# Reading a Minibinder Interface on ClpL, One Substitution at a Time

The target is the ATP-dependent Clp protease ATP-binding subunit ClpL from Streptococcus, possibly a single domain of it.

Target sequence: MTEDADKPELMDRLKPFFRPEFLNRFNAVIEFSHLTKEDLSKIVDLMLAEVNQTLAKKDIDLVVSQAAKDYITEEGYDEVMGVRPLRRVVEQEIRDKVTDFHLDHLDAKHLEADMEDGGLVIREKA

Starting binder sequence: MDEEEIEEYFELAMDALQNQDGDYSLFIEDPDGTVYYIEFDAPSEEELEEIARGLARFMAAERER

Folding the sequences together gives this model.
Amino acid sequence: MTEDADKPELMDRLKPFFRPEFLNRFNAVIEFSHLTKEDLSKIVDLMLAEVNQTLAKKDIDLVVSQAAKDYITEEGYDEVMGVRPLRRVVEQEIRDKVTDFHLDHLDAKHLEADMEDGGLVIREKA
Amino acid sequence: MDEEEIEEYFELAMDALQNQDGDYSLFIEDPDGTVYYIEFDAPSEEELEEIARGLARFMAAERER
């Protein structure tokens, strides 16, 4: 006996609201109902993947250390506001800092975000 | 379904979708704190509106449960 009577998967619950041709174009659908530490980590990974897709258009790759990911997660999660600040933290700590670094290092293509002295820094990866 | 709530969700989804190039992805949080991540293959402008409307109706229906 189990209490995990199956909640229908997110895609199945989306079906009534979309034409079938739209459903085939959903590359990923993920629901985060309880915002566990595992969920927050996955959300950060997805946001950073989006940043990397943008950077790839400029021939730049960014590797984000686990310590930096943990910092972003801690700065972006608020018990009252949930994950809403998280996108802003990623924008401020990653997108803006990468842009500033790139403007000063136009030939740098392999970047790393890591933690130094309690702050997130961007540097060229060897 | 509450029309004001659906319009609020629609505006959130449209704003998120309009700030993308190429493939579209969005994080949208409903008032209950549930976060949805959804990734689409390059929709047209007309498809963006239809997608946002579908997402808004979905979120409103999920909240009523």

Every structure and every verdict on binding below is computed, a forecast of interface quality that no experiment has tested.

## 1. Asp21Tyr + Glu39Thr + Glu62Tyr

This triple substitution is a poorer predicted binder than the parent, meaning the best design so far (here, the starting one). In the parent, loop residue Asp21 has no lasting target contact. Glu39, on a strand, pairs through its backbone with target Asn27 and Ala28, and helix residue Glu62 forms a salt bridge with target Arg13. The model finds no trustworthy placement for the variant, so its new contacts can't be read. Losing the negative charge opposite Arg13 may contribute. The parent stays.

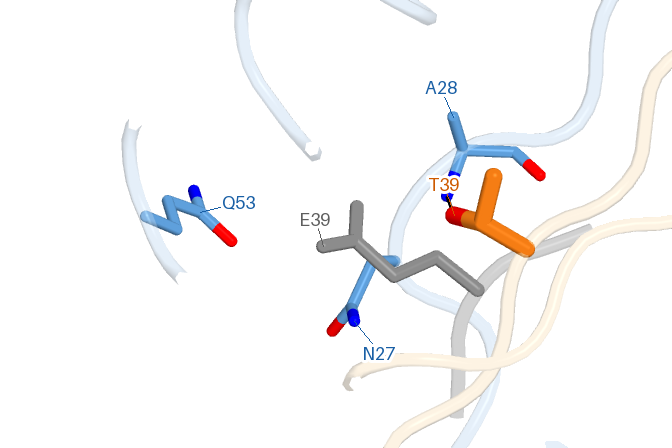
Glu39Thr, with the old side chain in gray, the new one in orange and target residues Asn27, Ala28 and Gln53 in blue. In every panel, a dashed line is a polar contact in that particular model; the description keeps to bonds found in a majority of the models.

## 2. Ile51Val + Phe58Ile + Ala61Ile

With these three helix substitutions, the design ranks far lower than the parent. Ile51 rests on target Phe18, Ala61 on Phe17, and Phe58 reaches Leu10, Arg13, Leu14 and Phe17. Again the variant has no reliable pose. One plausible reason is that isoleucine lacks the aromatic ring with which Phe58 covers this greasy patch, though the three changes can't be separated. The parent is kept.

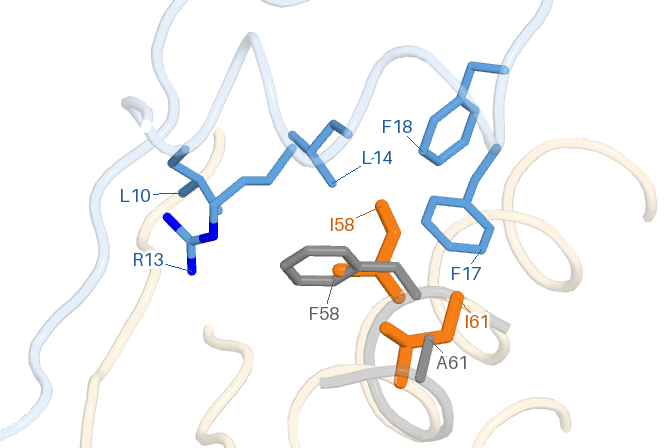
Phe58Ile and Ala61Ile, laid onto the earlier design's pose, near target Leu10, Arg13, Leu14, Phe17 and Phe18.

## 3. Glu29Val + Glu39Ala + Gly54Tyr

The model expects this combination to reduce affinity greatly. In the parent, strand residue Glu29 makes a salt bridge with target Arg84, Glu39 pairs with Asn27 and Ala28, and helix residue Gly54 only grazes Phe17 and Phe18. No dependable pose emerges for the variant. Tyrosine is much larger than glycine, so crowding at position 54 is a reasonable suspicion. The parent is unchanged.

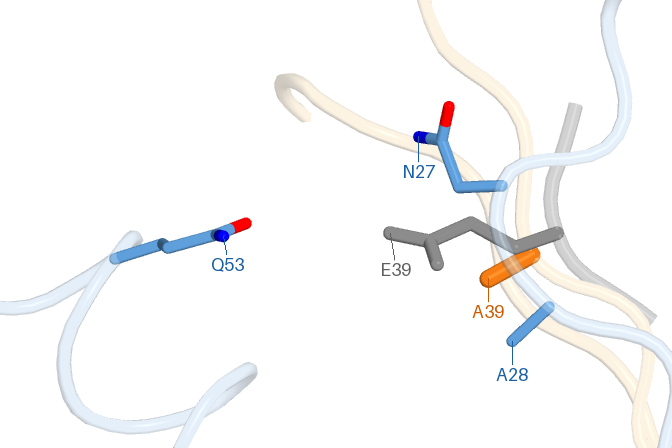
Glu39Ala beside target Asn27, Ala28 and Gln53.

## 4. Ala16Glu + Asp41Glu + Pro43Glu

Here the design is expected to enhance affinity over the parent. Ala16, on the first helix, touches nothing on the target, whereas Glu16 forms a salt bridge with Arg87. On the strand, Glu41 keeps the backbone pairing Asp41 had with Arg25 and adds a hydrogen bond to Asn27. Position 43, in a loop, stays at the fringe of Arg25. Ile51 also gains contact with Phe22 and Phe26. New negative charge near Arg87 is a likely help, but no single substitution can claim the gain. All three carry forward in the new parent.

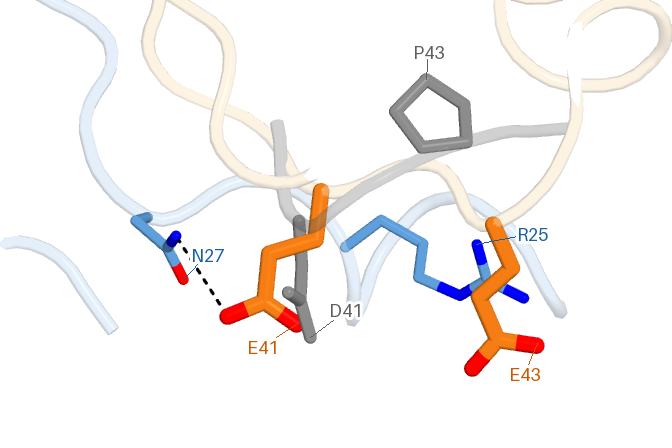
Asp41Glu and Pro43Glu near target Arg25 and Asn27.

## 5. Glu29Trp + Glu39Tyr + Glu62Tyr

This version is predicted to bind more weakly than the parent. Glu29 lies against target Gly82, its side chain hydrogen-bonded to the backbone of Val83; Trp29 instead covers Val83 and Arg87. Tyr39 preserves the pairing with Asn27 and Ala28. At position 62, the salt bridge with Arg13 gives way to a glancing contact. That lost charge pairing probably matters, although the substitutions came together. The parent stands.

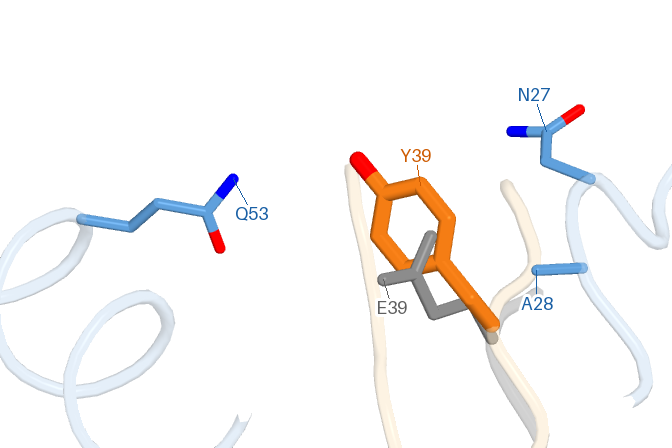
Glu39Tyr beside target Asn27, Ala28 and Gln53.

## 6. Ala13Ile + Glu39Arg + Glu45Arg

By the model, this design ranks level with the parent. Positions 13 and 45, both on helices, lack lasting target contact before and after. Arg39 holds the same backbone pairing and side-chain contact with Asn27 and Ala28 that Glu39 had. With the contacts essentially preserved, an even result is unsurprising. The parent remains in place.

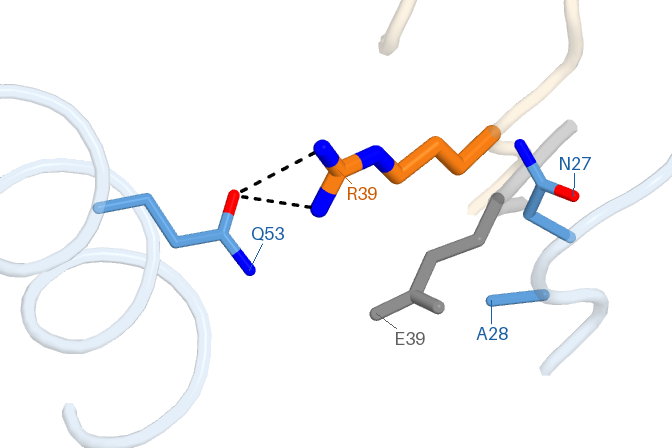
Glu39Arg beside target Asn27, Ala28 and Gln53.

## 7. Leu12Glu + Glu16Ala + Gln20Glu

This set leaves predicted binding about where it was. Leu12, on the first helix, brushes target Arg84, and Glu12 forms a salt bridge with it. Ala16 gives up the salt bridge with Arg87. In the following loop, Gln20 hydrogen-bonds to Glu50, while Glu20 turns to Thr54. One salt bridge gained and one lost may roughly cancel. The parent is retained, Glu16 included.

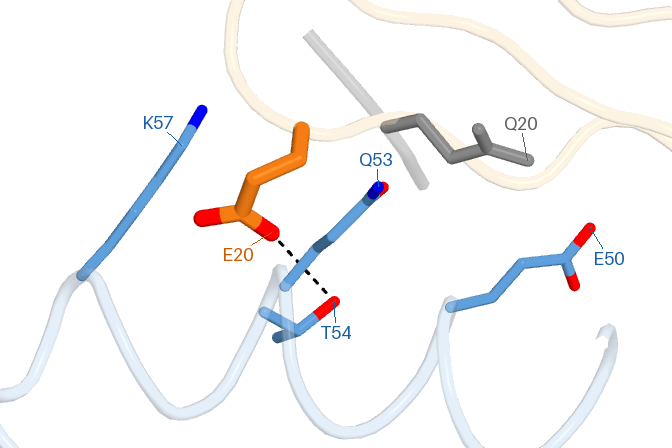
Gln20Glu near target Glu50, Gln53, Thr54 and Lys57.

## 8. Asp15Glu + Glu39Arg

The pair is neither more nor less likely to bind than the parent, by the model. Position 15, on the first helix, stays clear of the target. Arg39 keeps its pairing with Asn27 and Ala28 and adds a hydrogen bond to Gln53, while Tyr37 gains one to Glu50. These extra polar contacts seem to earn little here. The parent doesn't change.

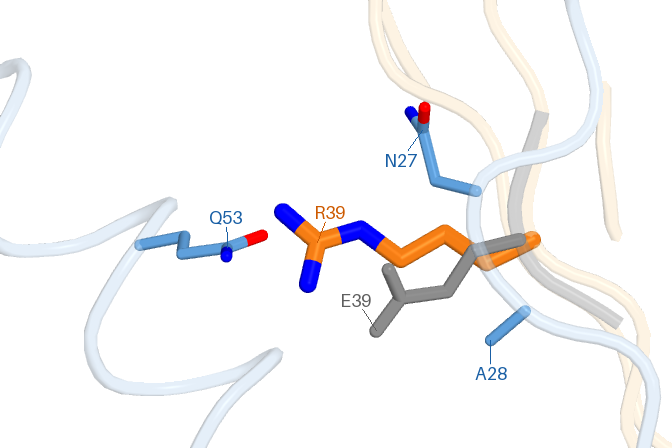
Glu39Arg beside target Asn27, Ala28 and Gln53.

## 9. Phe27Tyr + Tyr36Glu + Arg57Lys

This trio ranks lower than the parent. On the first strand, Tyr27 keeps Phe27's contacts with target Ile43, Met47 and Arg87 and hydrogen-bonds to the backbone of Ile43, but loses Leu46. On the second, Tyr36 touches Leu10 and Glu31; Glu36 stays by Leu10 and gains a salt bridge with Arg13, yet now sits near Glu31. Lys57, on the helix, still rests on Phe17. Repulsion between Glu36 and the target's Glu31 may offset the new salt bridge. The parent is kept.

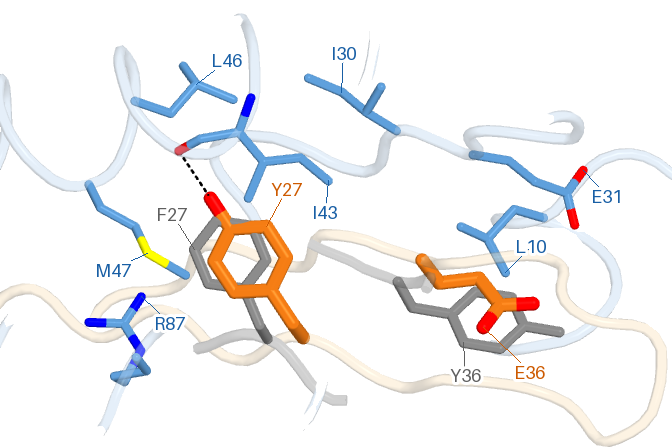
Phe27Tyr and Tyr36Glu among target Leu10, Ile30, Glu31, Ile43, Leu46, Met47 and Arg87.

## 10. Asp23Pro + Glu39Arg

These two substitutions give no predicted change from the parent. Asp23, at the first strand, has no steady partner, and Pro23 merely skims target Gln53. Arg39 again matches Glu39's contacts with Asn27 and Ala28. Glu41 loses one backbone hydrogen bond to Arg25, with no visible penalty. The main strand pairing survives, which fits the flat result. The parent stays.

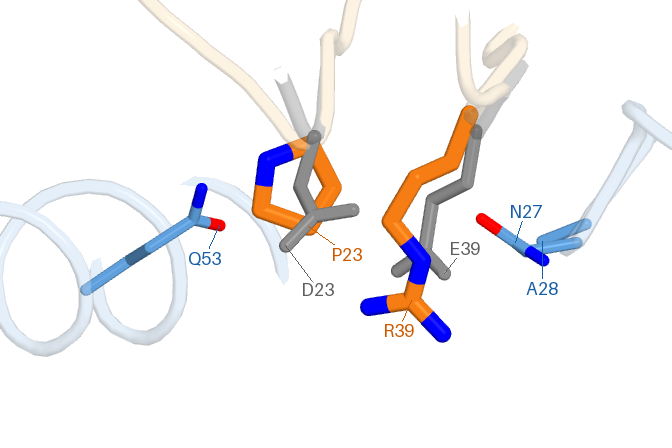
Glu39Arg and Asp23Pro near target Asn27, Ala28 and Gln53.

## 11. Asp2Ser + Leu12Glu + Glu41Thr

The outcome is a predicted tie with the parent. Position 2, in the leading loop, is away from the target. Glu12 finds no lasting contact, unlike in step 7. Thr41 keeps the mutual backbone pairing with target Arg25 but loses an additional backbone hydrogen bond to it and the one to Asn27. Apparently the retained pairing counts for more than the lost polar contacts. The parent remains.

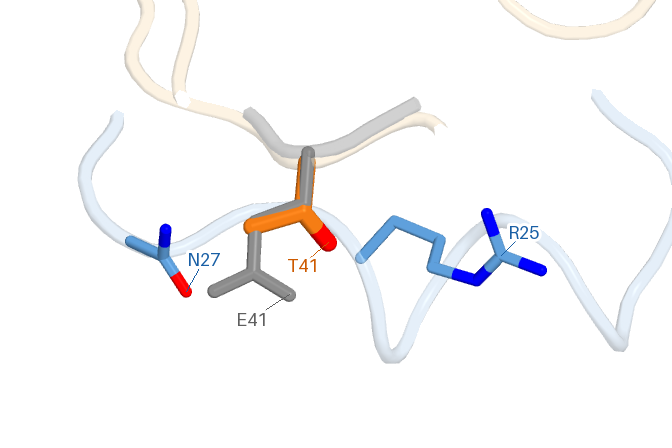
Glu41Thr near target Arg25 and Asn27.

## 12. Ile38Lys + Glu39Asp + Glu50Thr

The design becomes a much poorer predicted binder than the parent. Strand residue Ile38 nestles against target Phe26 and Val29; Glu39 pairs with Asn27 and Ala28; helix residue Glu50 forms a salt bridge with Arg19 and touches Phe22. The model can't place the variant with any assurance. Lysine's charge is a poor match for the greasy surface under position 38, a probable but unisolated cause. The parent is unchanged.

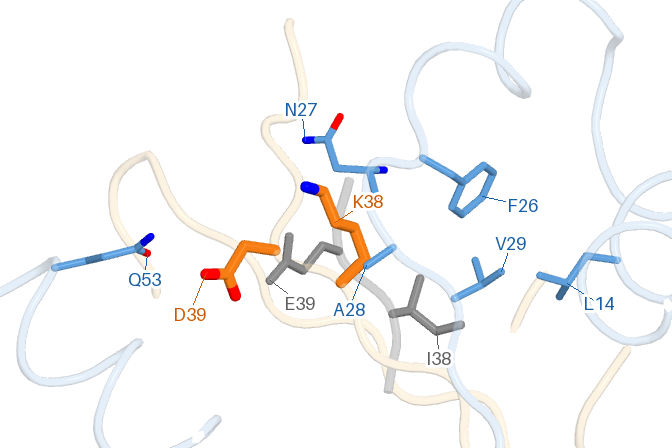
Glu39Asp and Ile38Lys, laid onto the earlier design's pose, near target Leu14, Phe26, Asn27, Ala28, Val29 and Gln53.

## 13. Ala13Ile + Phe27Leu + Glu39Arg

Together these are predicted to bind more tightly than the parent. Position 13 still makes no target contact. Leu27 trades Phe27's contacts with Leu46, Met47 and Arg87 for Val83 and Leu86, keeping Ile43. Arg39 retains its pairing, reaches Glu50 and hydrogen-bonds to Gln53. Ser25 gains hydrogen bonds to Arg87. Since Ala13Ile and Glu39Arg were neutral with Glu45Arg in step 6, the smaller Leu27 is the leading suspect, though not proven. All three join the new parent.

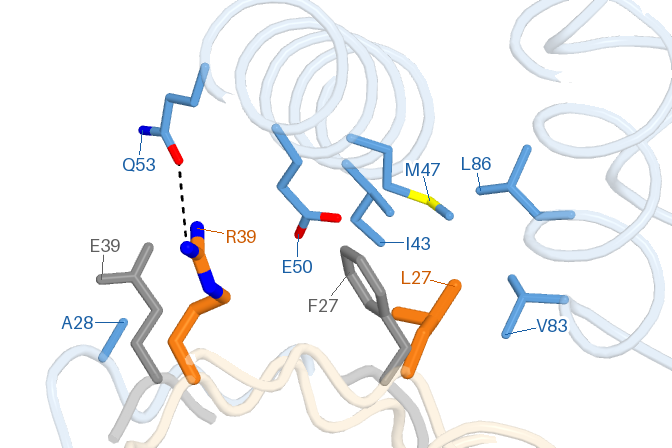
Glu39Arg and Phe27Leu near target Ala28, Ile43, Met47, Glu50, Gln53, Val83 and Leu86.

## 14. Val35Asp + Ile38Leu + Glu62Tyr

This combination is far less likely to bind than the parent, by the model. On the strand, Asp35 keeps the backbone pairing with target Phe32 but loses side-chain contact with Phe32 and Val83. Leu38 touches Val29 rather than Phe26. Tyr62 replaces the salt bridge to Arg13 with a hydrogen bond. A charged aspartate among hydrophobic residues is a likely liability, but the other two changes may share the blame. The parent stays.

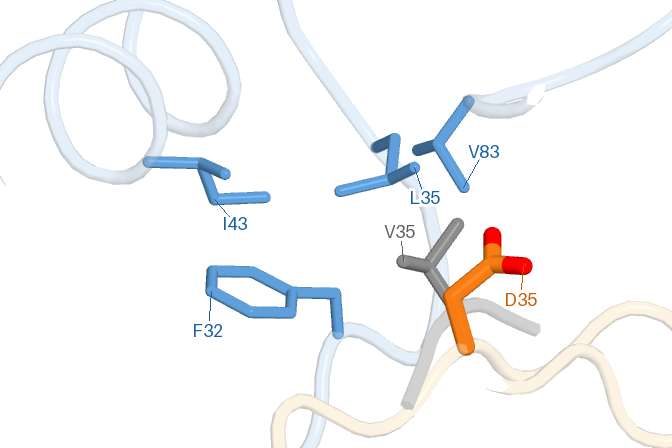
Val35Asp near target Phe32, Leu35, Ile43 and Val83.

## 15. Asp32Asn + Met59Leu

The pair ranks higher than the parent. Neither position, 32 in a loop or 59 on the helix, has a lasting target contact before or after. Nearby, Thr34 gains contact with target Ser33, while Glu29 loses its contacts with Val83 and Val35 loses target Leu35. The contacts don't explain the improvement. Both substitutions carry forward in the new parent.

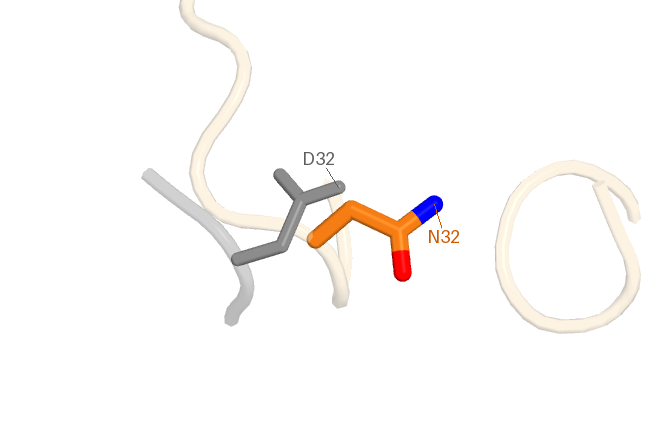
Asp32Asn, with no target residue close enough to be drawn.

## 16. Ile38Trp + Arg65Tyr

The model expects these substitutions to reduce affinity sharply. Trp38 keeps Ile38's contacts with target Phe26 and Val29 and adds Leu14. Tyr65, near the end of the chain, removes a positive charge that sat close to Arg13. Meanwhile Thr34 loses Glu31 and Ile51 loses Phe26. Tryptophan's bulk may disturb its neighbors, so more contact at one position need not mean a better interface. The parent is retained.

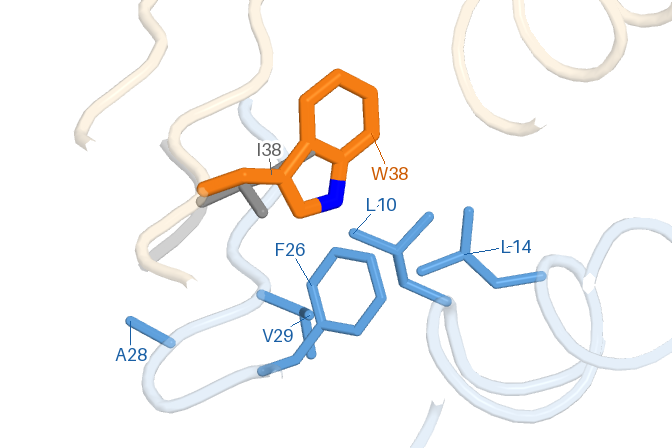
Ile38Trp near target Leu10, Leu14, Phe26, Ala28 and Val29.

## 17. Ile6Val + Arg39Glu

This design is predicted to bind far more weakly than the parent. Position 6, on the first helix, doesn't touch the target in either version. Glu39 keeps the backbone pairing with Asn27 and Ala28 but loses Arg39's salt bridge with target Glu50 and hydrogen bond to Gln53; Tyr37 also lets go of Glu50. Placing Glu39 near the like-charged Glu50 may hurt. Yet the opposite swap was neutral in steps 6, 8 and 10, so the size of the drop remains partly unexplained. The parent stands.

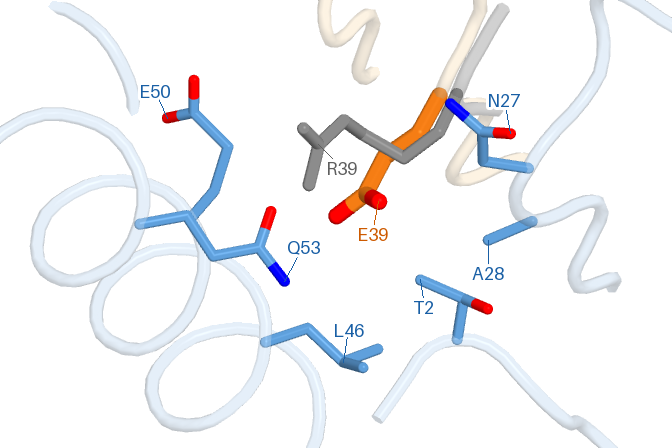
Arg39Glu near target Thr2, Asn27, Ala28, Leu46, Glu50 and Gln53.

## The best design and what this target wants

The best design is the one from step 15, which ranks far above the start. It carries Ala13Ile, Ala16Glu, Phe27Leu, Asp32Asn, Glu39Arg, Asp41Glu, Pro43Glu and Met59Leu.

Final binder sequence: MDEEEIEEYFELIMDELQNQDGDYSLLIEDPNGTVYYIRFEAESEEELEEIARGLARFLAAERER

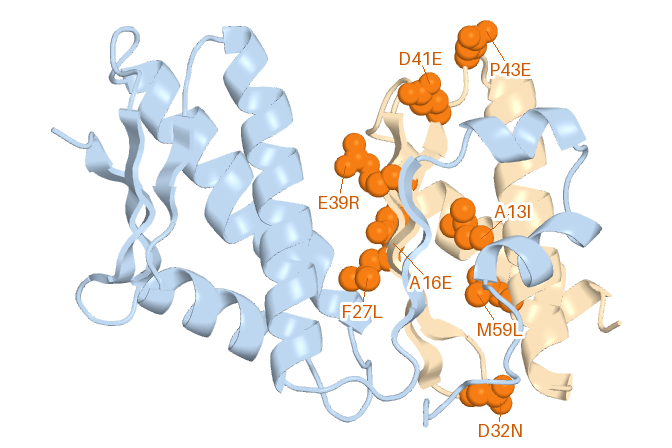
The whole final complex, target pale blue and binder pale orange, with side chains that differ from the start as orange spheres.

The predictions favor a binder strand whose residues 35, 37, 39 and 41 pair through their backbones with target Phe32, Ile30, Asn27 and Ala28, and Arg25. Between them, position 38 favors isoleucine: lysine, leucine and tryptophan all appear in much poorer designs, though always with other changes. Position 35 suits a hydrophobic side chain, and 27 seems to prefer leucine. At 39, arginine is safe and possibly useful beside target Glu50.

The second helix offers Ile51, Leu55, Phe58 and Ala61 to the target's Phe17, Phe18, Phe22 and Phe26, so hydrophobic side chains of fitting size belong there. Around that patch, Glu47, Glu50 and Glu62 answer target Arg25, Arg19 and Arg13. Glu62Tyr occurs only in designs that fall, never alone. Glu16 adds a partner for Arg87, but step 7 suggests it can be spared when other contacts shift.

What the predictions advise against is charge on the hydrophobic surface, excess bulk in the strand or beside the phenylalanines, and negative side chains near target Glu31. Step 15 adds a caution: a contact list doesn't capture everything the model rewards.